A phenylalanine lies amid the leucines, methionines and small residues of a largely helical face of the target, the IrrE N-terminal-like domain-containing protein from Mycobacterium colombiense. Acidic side chains dot the edges of this oily surface. All the structures and binding effects described here are computed, and none has been measured.

Target sequence: MEGEPRGYSIGREVAIDPQERYPEFVAMHEMAHILLGHTMKFPETVEEMWAALPALAQKVANEDLHEVEAHSVAIFAAGMAGVEFDMNQELDYLSYVLMHCEATDEHGERIAKVAGEILEAGL

Starting binder, a 71-residue minibinder: RRYRFPDDDDDIELEIKAIKQLRKLFRFISGIQLNRYRKKFGDPGDKFFDELDDFFDDVDKDFEKLKKKKR

Here is the predicted structure of the unmutated complex.
């Protein structure tokens, strides 16, 4: 599970491992983090660090649920757009994350909204 | 590839709970997206929803096989 990251996002920037077999899917996952508001600009000063501490603590506490949201967005957007990826593998990963957290209908609404925005923009 | 390694009762029950959550979540999302997308495009969205159903069917089969082996 804890292997090298397939991609990442910070603020509004996304980077994908050049060895990734399904880079479009990974890009959708990382873009979903941005659209869902999971990413933070990295603080550059002590003042920014102090201001960011409450949000950073919240981000750490919600990390699994953020993964559930972003990964679900990517699966729906890629799957409905016909983008290639290993859907069984990604559903297996999501079920593993859900062993450790609980998603609600509110999470489902956020996922559907962002997935729809991605599909409308790409279609 | 495999996060579904039910090697005892506690692991199996936790995975069943997680799959129930996943099914509920995706059924909820599918209800919203199915109406929007199928009315506008239809394909490949129909294939995607079929593949989701296949995944959950396969998981159900896996769980039934594990229950038979334990009983």
């Amino acid at each position: 599970m804890e292997g090298e990251p397939r991609g990442y996002s910070i603020g509004r920037e996304v980077a994908i491992d050049p060895q990734e077999r399904y880079p479009e899917f990974v890009a959708m996952h990382e873009m979903a983090h941005i659209l869902l508001g999971h990413t933070m600009k990295f603080p550059e000063t002590v003042e920014e660090m102090w201001a960011a501490l409450p949000a950073l603590a919240q981000k750490v506490a919600n990390e699994d649920l953020h993964e559930v949201e972003a990964h679900s967005v990517a699966i729906f957007a890629a799957g409905m757009a016909g983008v290639e990826f290993d859907m069984n593998q990604e559903l297996d990963y999501l079920s593993y994350v859900l062993m450790h957290c609980e998603a609600t209908d509110e999470h489902g609404e956020r996922i559907a909204k962002v997935a729809g925005e991605i599909l409308e923009a790409g279609l | 590839r495999r996060y579904r390694f039910p090697d005892d009762d506690d692991d199996i029950e936790l995975e069943i709970k997680a799959i129930k959550q996943l099914r509920k979540l995706f059924r909820f999302i599918s209800g919203i997206q199915l109406n929007r997308y199928r009315k506008k495009f239809g394909d490949p969205g129909d294939k995607f929803f079929d593949e989701l159903d296949d995944f959950f069917d396969d998981v159900d089969k896996d769980f039934e096989k594990l229950k038979k082996k334990k009983r």

That phenylalanine is the target's Phe76. Below, residues numbered 68 and higher belong to the target, and those numbered 55 and lower to the binder. The binder meets the site with an N-terminal loop and two helices: the first carries positions 11 to 41, and the second positions 44 to 55. Each variant is built on and compared with the reference, the best design so far. Changes come in threes, so the part played by any one is an inference.

Introducing Q21R, L22I and R36Q into the binder greatly decreases its predicted affinity. Gln21 hydrogen-bonds to the backbone of Leu98, Cys101 and Ala103; arginine gives up the Ala103 bond but forms a salt bridge with Glu102. Ile22 retains Leu94 and Leu98 and adds Ser95, while position 36 has no lasting contact either way. The contacts do not explain so large a loss, though β-branched isoleucine generally suits a helix less well than leucine.

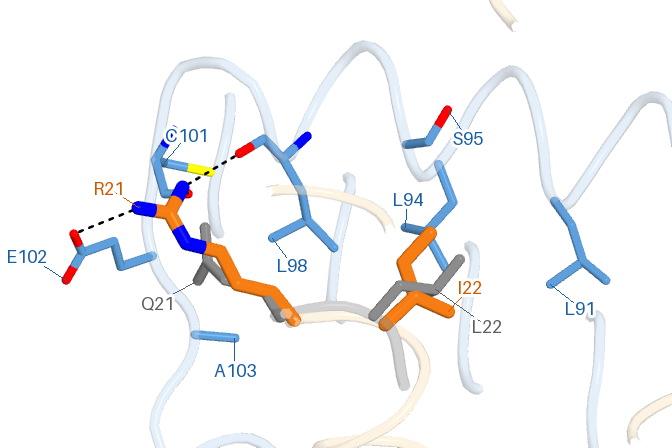
Q21R and L22I near the target's Leu94, Leu98, Cys101 and Glu102, with old side chains gray, new ones orange and target residues blue. Only one of the repeated predictions is pictured each time, with dashes for its possible hydrogen bonds; the discussion ignores those that don't recur across predictions.

R4K, A18K and F26W against the reference: a large predicted advantage to the reference. No reliable pose emerges, so only the old contacts can guide us. Arg4 pairs with Asp92, Ala18 fits against Ser95, Leu98 and Met99, and Phe26 nestles among Ser72, Ile75, Phe76, Leu91 and Leu94. The latter two sites may lack room for larger side chains.

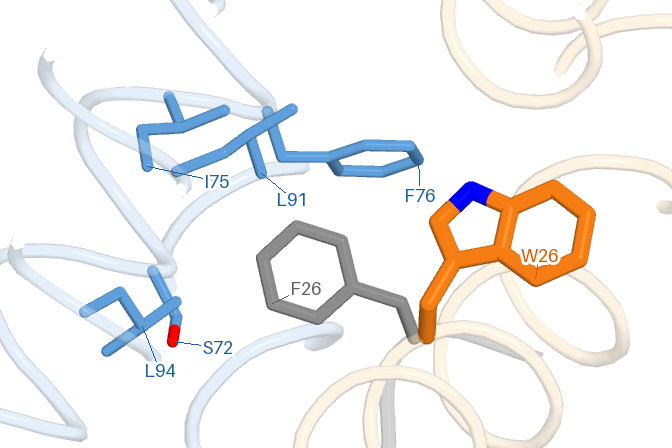
F26W with the target's Ser72, Ile75, Phe76, Leu91 and Leu94.

In a word, the prediction for Y3M, Q21K and I29V is "better". In the loop, Met3 rests on Tyr96, whereas the tyrosine lay against Asp92 and the target's first residue. Lys21 keeps the backbone bonds to Leu98 and Cys101, whose carbonyls suit its amino group, and lets go of Ala103. Val29 reaches Phe76, Gly108, Ile111 and Ala112 just as isoleucine did, with less bulk. No single contact accounts for the gain. All three changes carry forward in the new reference.

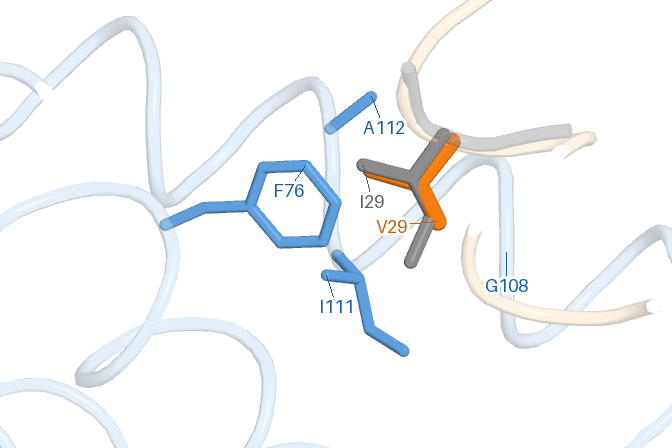
I29V with the target's Phe76, Gly108, Ile111 and Ala112.

Once R36V, F41L and F48Y are made, the modelled interaction is undermined. Position 36 stays out of contact, and Leu41 trades Leu119 for Met80. Tyr48 keeps the phenylalanine's neighbours, Ile75, Phe76, Gly79, Met80 and Met87, but brings a hydroxyl into nonpolar surroundings, which may be costly. Next door, Phe49 loses Met80.

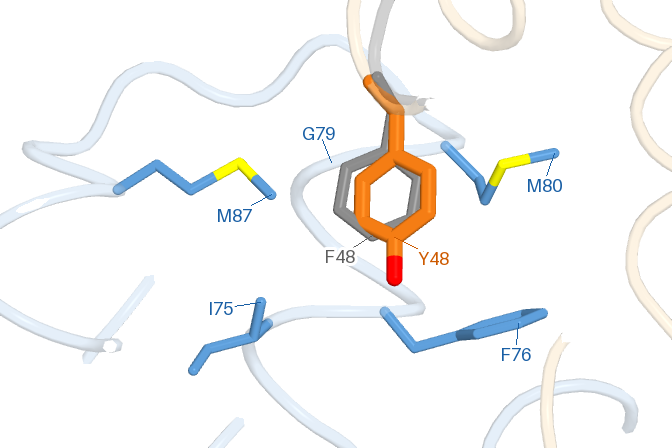
F48Y with the target's Ile75, Phe76, Gly79, Met80 and Met87.

With D11W, K40R and F55I in place, predicted binding falls. Trp11 gains packing on Met99, and Arg40 forms a salt bridge with Glu120. However, Ile55 exchanges the ring's contact with Asn88 for Met87, and Leu52 slips off Leu91 toward Phe76. Disturbing the second helix may outweigh the gains at the rim.

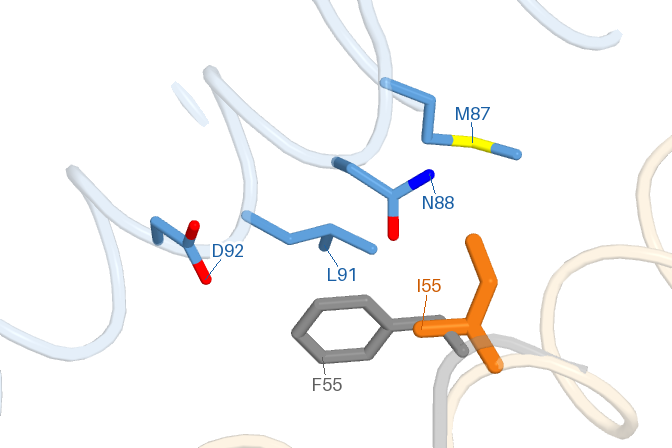
F55I with the target's Met87, Asn88 and Leu91.

Introducing I32L, L34I and F48W lowers the computed affinity. Leu32 still meets Glu109 and Ala112, while Ile34 loses the leucine's contact with Phe76 and Met80. Trp48 has the same partners as phenylalanine, but its larger ring may fit them less comfortably.

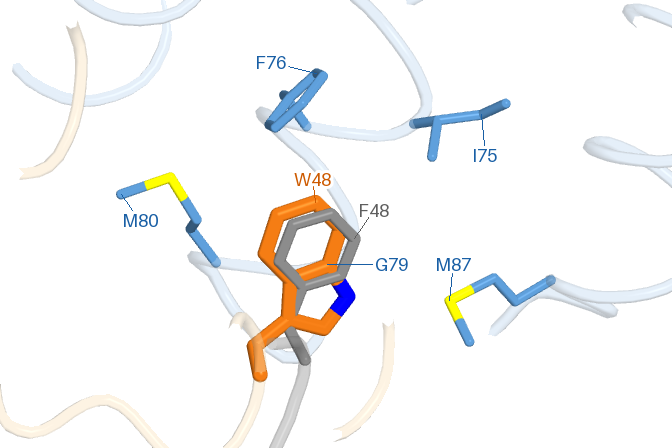
F48W with the target's Ile75, Phe76, Gly79, Met80 and Met87.

F28M, G45E and E51Y against the reference: the predicted advantage goes to the reference. Phe28 lies across Asp105, Gly108 and Glu109, and methionine loses Glu109. A flat ring plausibly covers the surface over a glycine better than a flexible chain does. Glu45 now touches Met80 and Tyr51 hydrogen-bonds to Asn88, without a net benefit.

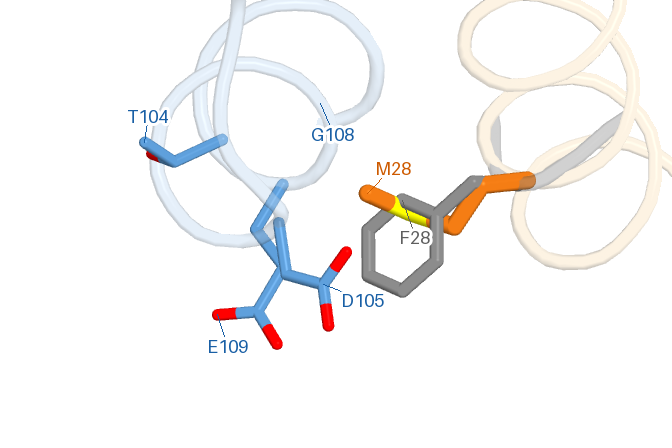
F28M with the target's Asp105, Gly108 and Glu109.

Summed up, L25N, F26D and F48Y are predicted to be much worse. The complex cannot be modelled with confidence. Leu25 had covered Ala103 and Ile111, and both Phe26 and Phe48 had met Ile75 and Phe76. Burying an amide, a charge and a hydroxyl there would probably strip them of water with little in return.

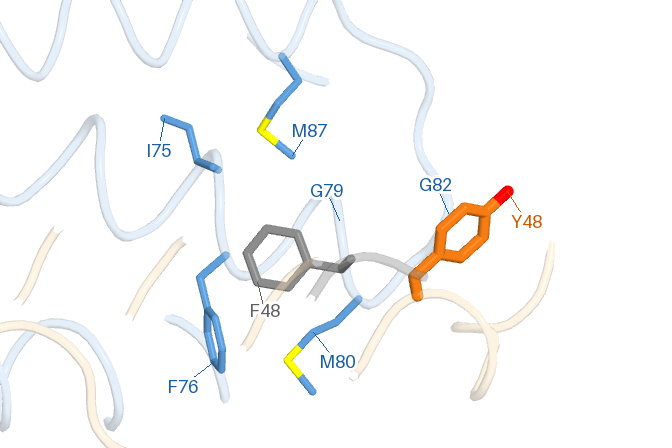
F48Y with the target's Ile75, Phe76, Met80 and Met87.

Once R2F, E15D and L34K are made, the predicted interaction is about as strong as before, and the reference stays. Phe2 settles against Asp92, which arginine only grazed, and position 15 still just brushes Met99. Lys34 gives up Phe76 and Met80, suggesting that the leucine's contacts are dispensable or offset elsewhere.

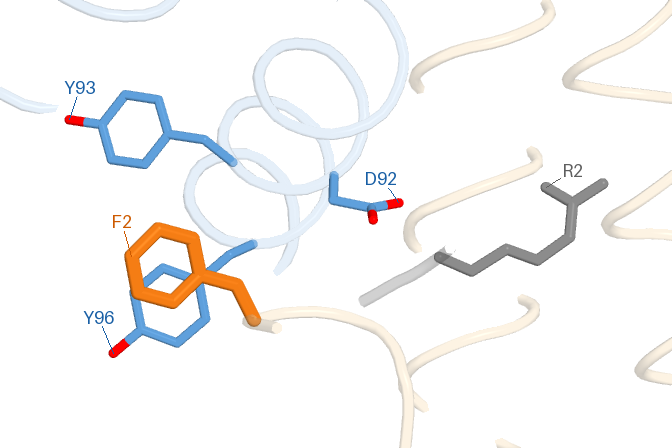
R2F near the target's Asp92, Tyr93 and Tyr96, with the old binder laid onto the new pose.

With K21A, L34R and F48L in place, computed binding drops. Alanine cannot donate the lysine's hydrogen bonds to Leu98 and Cys101, and the smaller Leu48 no longer reaches Ile75. Arg34 also leaves the target, but since lysine was tolerated there, the other two changes are likelier causes.

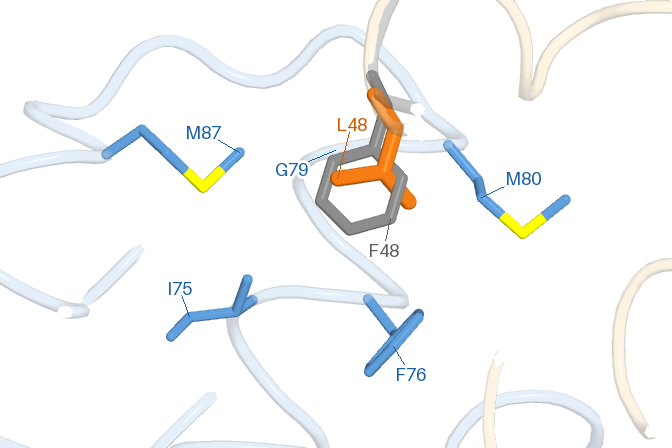
F48L with the target's Ile75, Phe76, Gly79, Met80 and Met87.

Introducing E15D, I32L and E51Y decreases the predicted affinity. Asp15 comes closer to Met99, Leu32 keeps Glu109 and Ala112, and Tyr51 keeps Met87. Elsewhere Leu14 loses Met99 and Tyr37 loses Leu119, but both losses also occurred in the neutral variant containing E15D. The contacts offer no clear explanation.

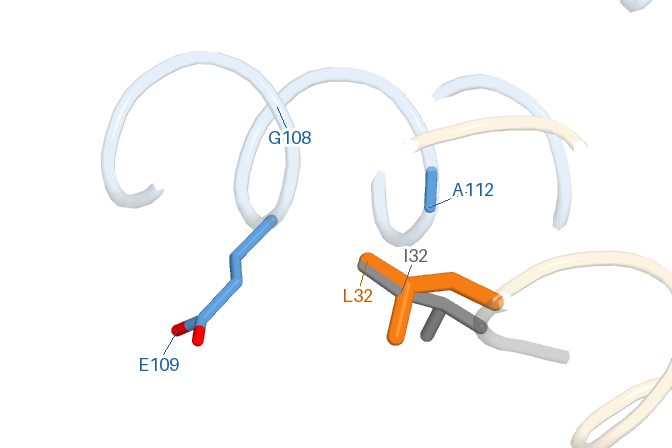
I32L with the target's Gly108, Glu109 and Ala112.

A18Q, L52A and F55V against the reference: the prediction favors the reference by a wide margin. The variant finds no dependable pose. Glutamine may crowd the spot where Ala18 meets Leu98 and Met99, while shrinking both Leu52 and Phe55 would remove much of the cover over Leu91.

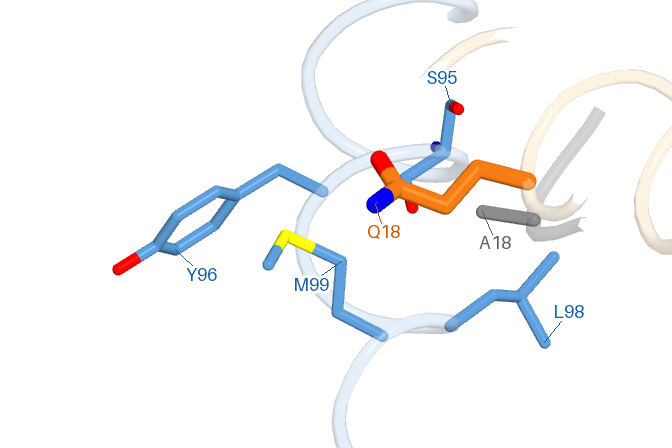
A18Q with the target's Ser95, Leu98 and Met99.

The computed verdict on R2K, L25Y and S30I is "far worse". Lys2 moves to Gln89. Tyr25 adds Val68, His107 and Gly108 to the leucine's partners, and Ile30 presses on Phe76, Gly108 and Ile111, where serine only skimmed Phe76. Meanwhile Val29 loses Ile111 and Ala112, and Ile32 loses Glu109. The added bulk seems to push the first helix out of its seat, so new contacts need not mean a better fit.

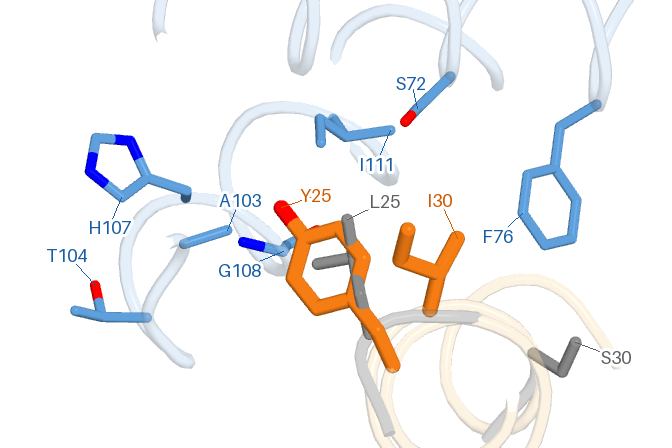
L25Y and S30I with the target's Phe76, Ala103, His107, Gly108 and Ile111.

Once D11M, I32V and K40L are made, the modelled interaction is essentially preserved, and the reference is kept. Met11 remains at the fringe of Met99. The shorter Val32 withdraws from Glu109 and Ala112, while Leu40 finds a nonpolar partner in Leu123. These effects may be small, or may cancel.

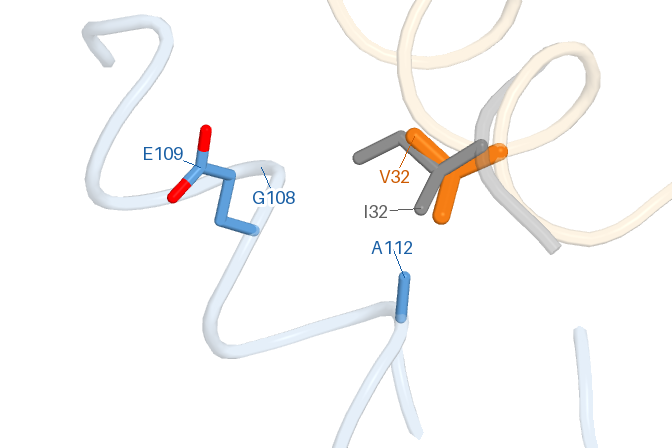
I32V with the target's Gly108, Glu109 and Ala112.

With A18T, P44E and F48V in place, predicted binding falls steeply. No trustworthy structure results. Threonine adds a branch at the close approach to Leu98 and Met99, glutamate replaces a proline that skims Gly79 through Gly82, and valine is probably too small to fill the space of Phe48.

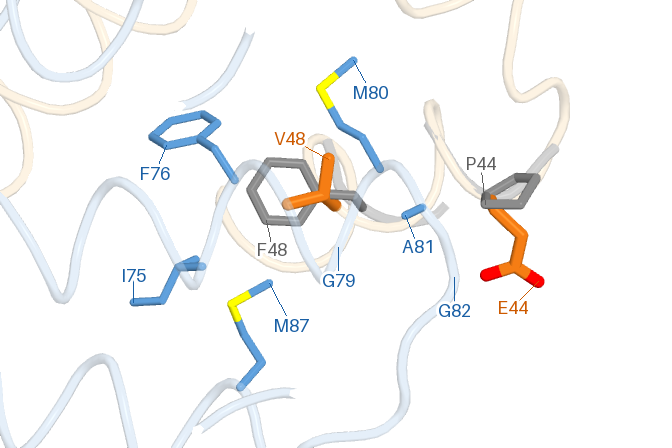
F48V and P44E with the target's Ile75, Phe76, Gly79, Met80, Gly82 and Met87.

Introducing I32Y, F41I and E51V reduces the expected affinity. Tyr32 loses Glu109 and Ala112, although valine did so with no net penalty. Val51 keeps Met87, and Ile41 trades Leu123 for Met80. As with leucine at 41, the smaller side chain fails to span both Leu119 and Leu123, which may contribute.

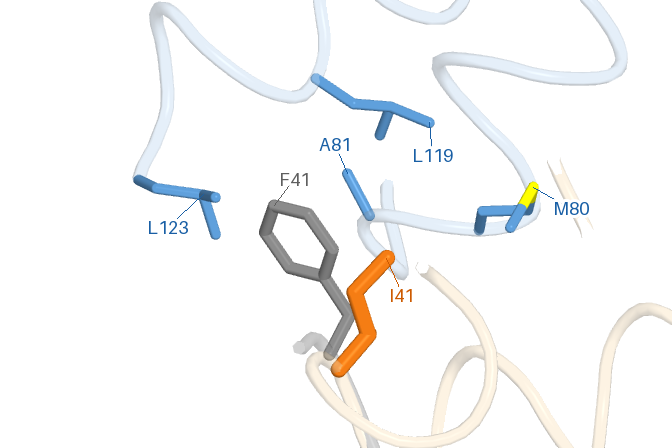
F41I with the target's Met80, Leu119 and Leu123.

K21R, L22I and F26L against the reference: the reference is far ahead in the prediction. Arg21 adds a backbone bond to Met99, and Ile22 adds Leu91 and Ser95. Leu26, however, keeps only Phe76 and Leu94, leaving Ser72, Ile75 and Leu91. An underfilled pocket is a plausible cause, but Arg21 and Ile22 also appeared together in an earlier large loss.

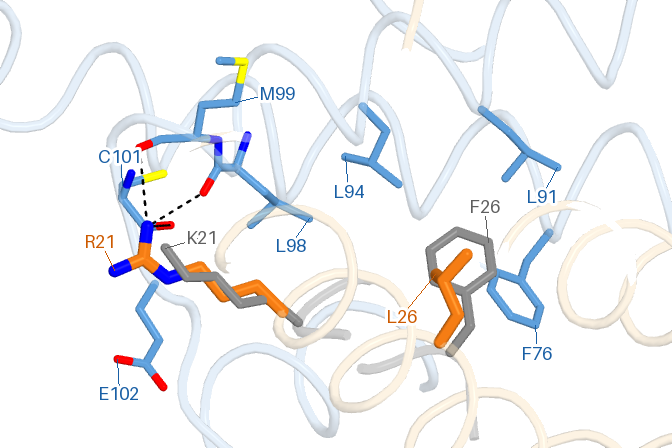
K21R and F26L with the target's Phe76, Leu91, Leu94, Leu98, Cys101 and Glu102.

One word covers the prediction for K24R, Q33M and E51R: "better". Arg24 forms a salt bridge with Asp105, which lysine did not hold. Gln33 has no persistent contact in the reference, whereas Met33 lies against Phe76, Met80, Ala112 and Ala115, a nonpolar hollow suited to a flexible, oily chain. Arg51 keeps Met87, and its charge may suit this acidic target. All three changes pass into the new reference.

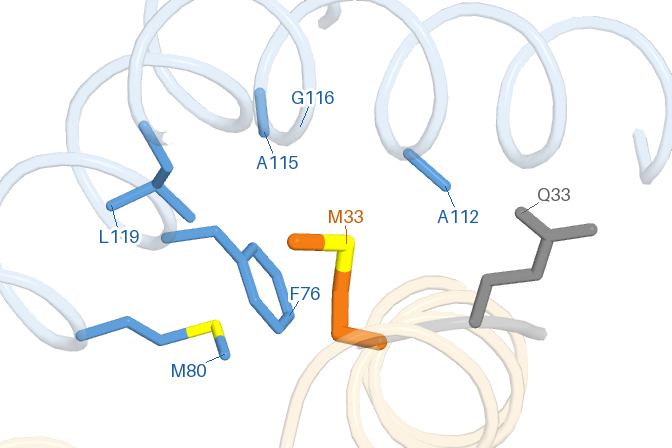
Q33M with the target's Phe76, Met80, Ala112 and Ala115.

Once R2P, L14E and S30A are made, the predicted interaction holds roughly steady, so the changes are not kept. Pro2 leaves Asp92, Glu14 loosens the contact with Met99, and Ala30 settles on Phe76. These outer contacts appear to matter little, unless the alanine compensates.

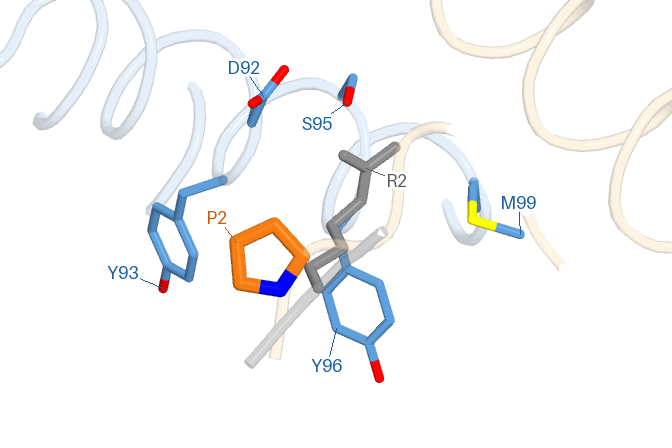
R2P with the target's Asp92, Tyr93 and Tyr96.

The best design overall carries Y3M, Q21K, K24R, I29V, Q33M and E51R. It is predicted to bind better than the starting binder, through a confidently modelled interface.

Final binder: RRMRFPDDDDDIELEIKAIKKLRRLFRFVSGIMLNRYRKKFGDPGDKFFDRLDDFFDDVDKDFEKLKKKKR

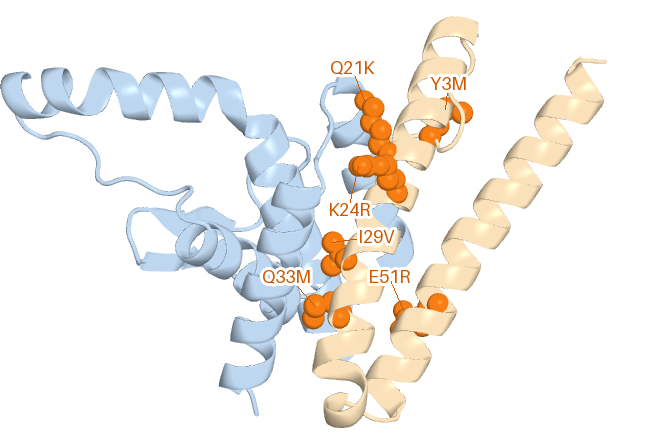
The whole final complex, with the target pale blue, the binder pale orange and side chains that differ from the start as orange spheres.

For this target, the predictions favor a closely fitted nonpolar core around Phe76. Phenylalanines at binder positions 26 and 48 carry much of it, and every variant replacing either fares worse, though always alongside other changes. Around them, the favored design has Leu22 on Leu94 and Leu98, Leu25 and Val29 on Ile111, Met33 between Met80 and Ala112, and Leu52 and Phe55 over Leu91. Rings at 28 and 41 cover the edges, and small residues appear to suit 18 and 30.

At the rim, the predictions favor positive side chains with partners in reach: Lys21 for the backbone of Leu98 and Cys101, Arg24 for Asp105, and Arg4 for Asp92. Positions 2, 11, 14, 15, 34 and 40 seem more forgiving. The models argue against polar groups in the core, extra bulk at 18, 25 and 30, smaller replacements for the aromatic rings, and accepting a new rim contact at the expense of central packing.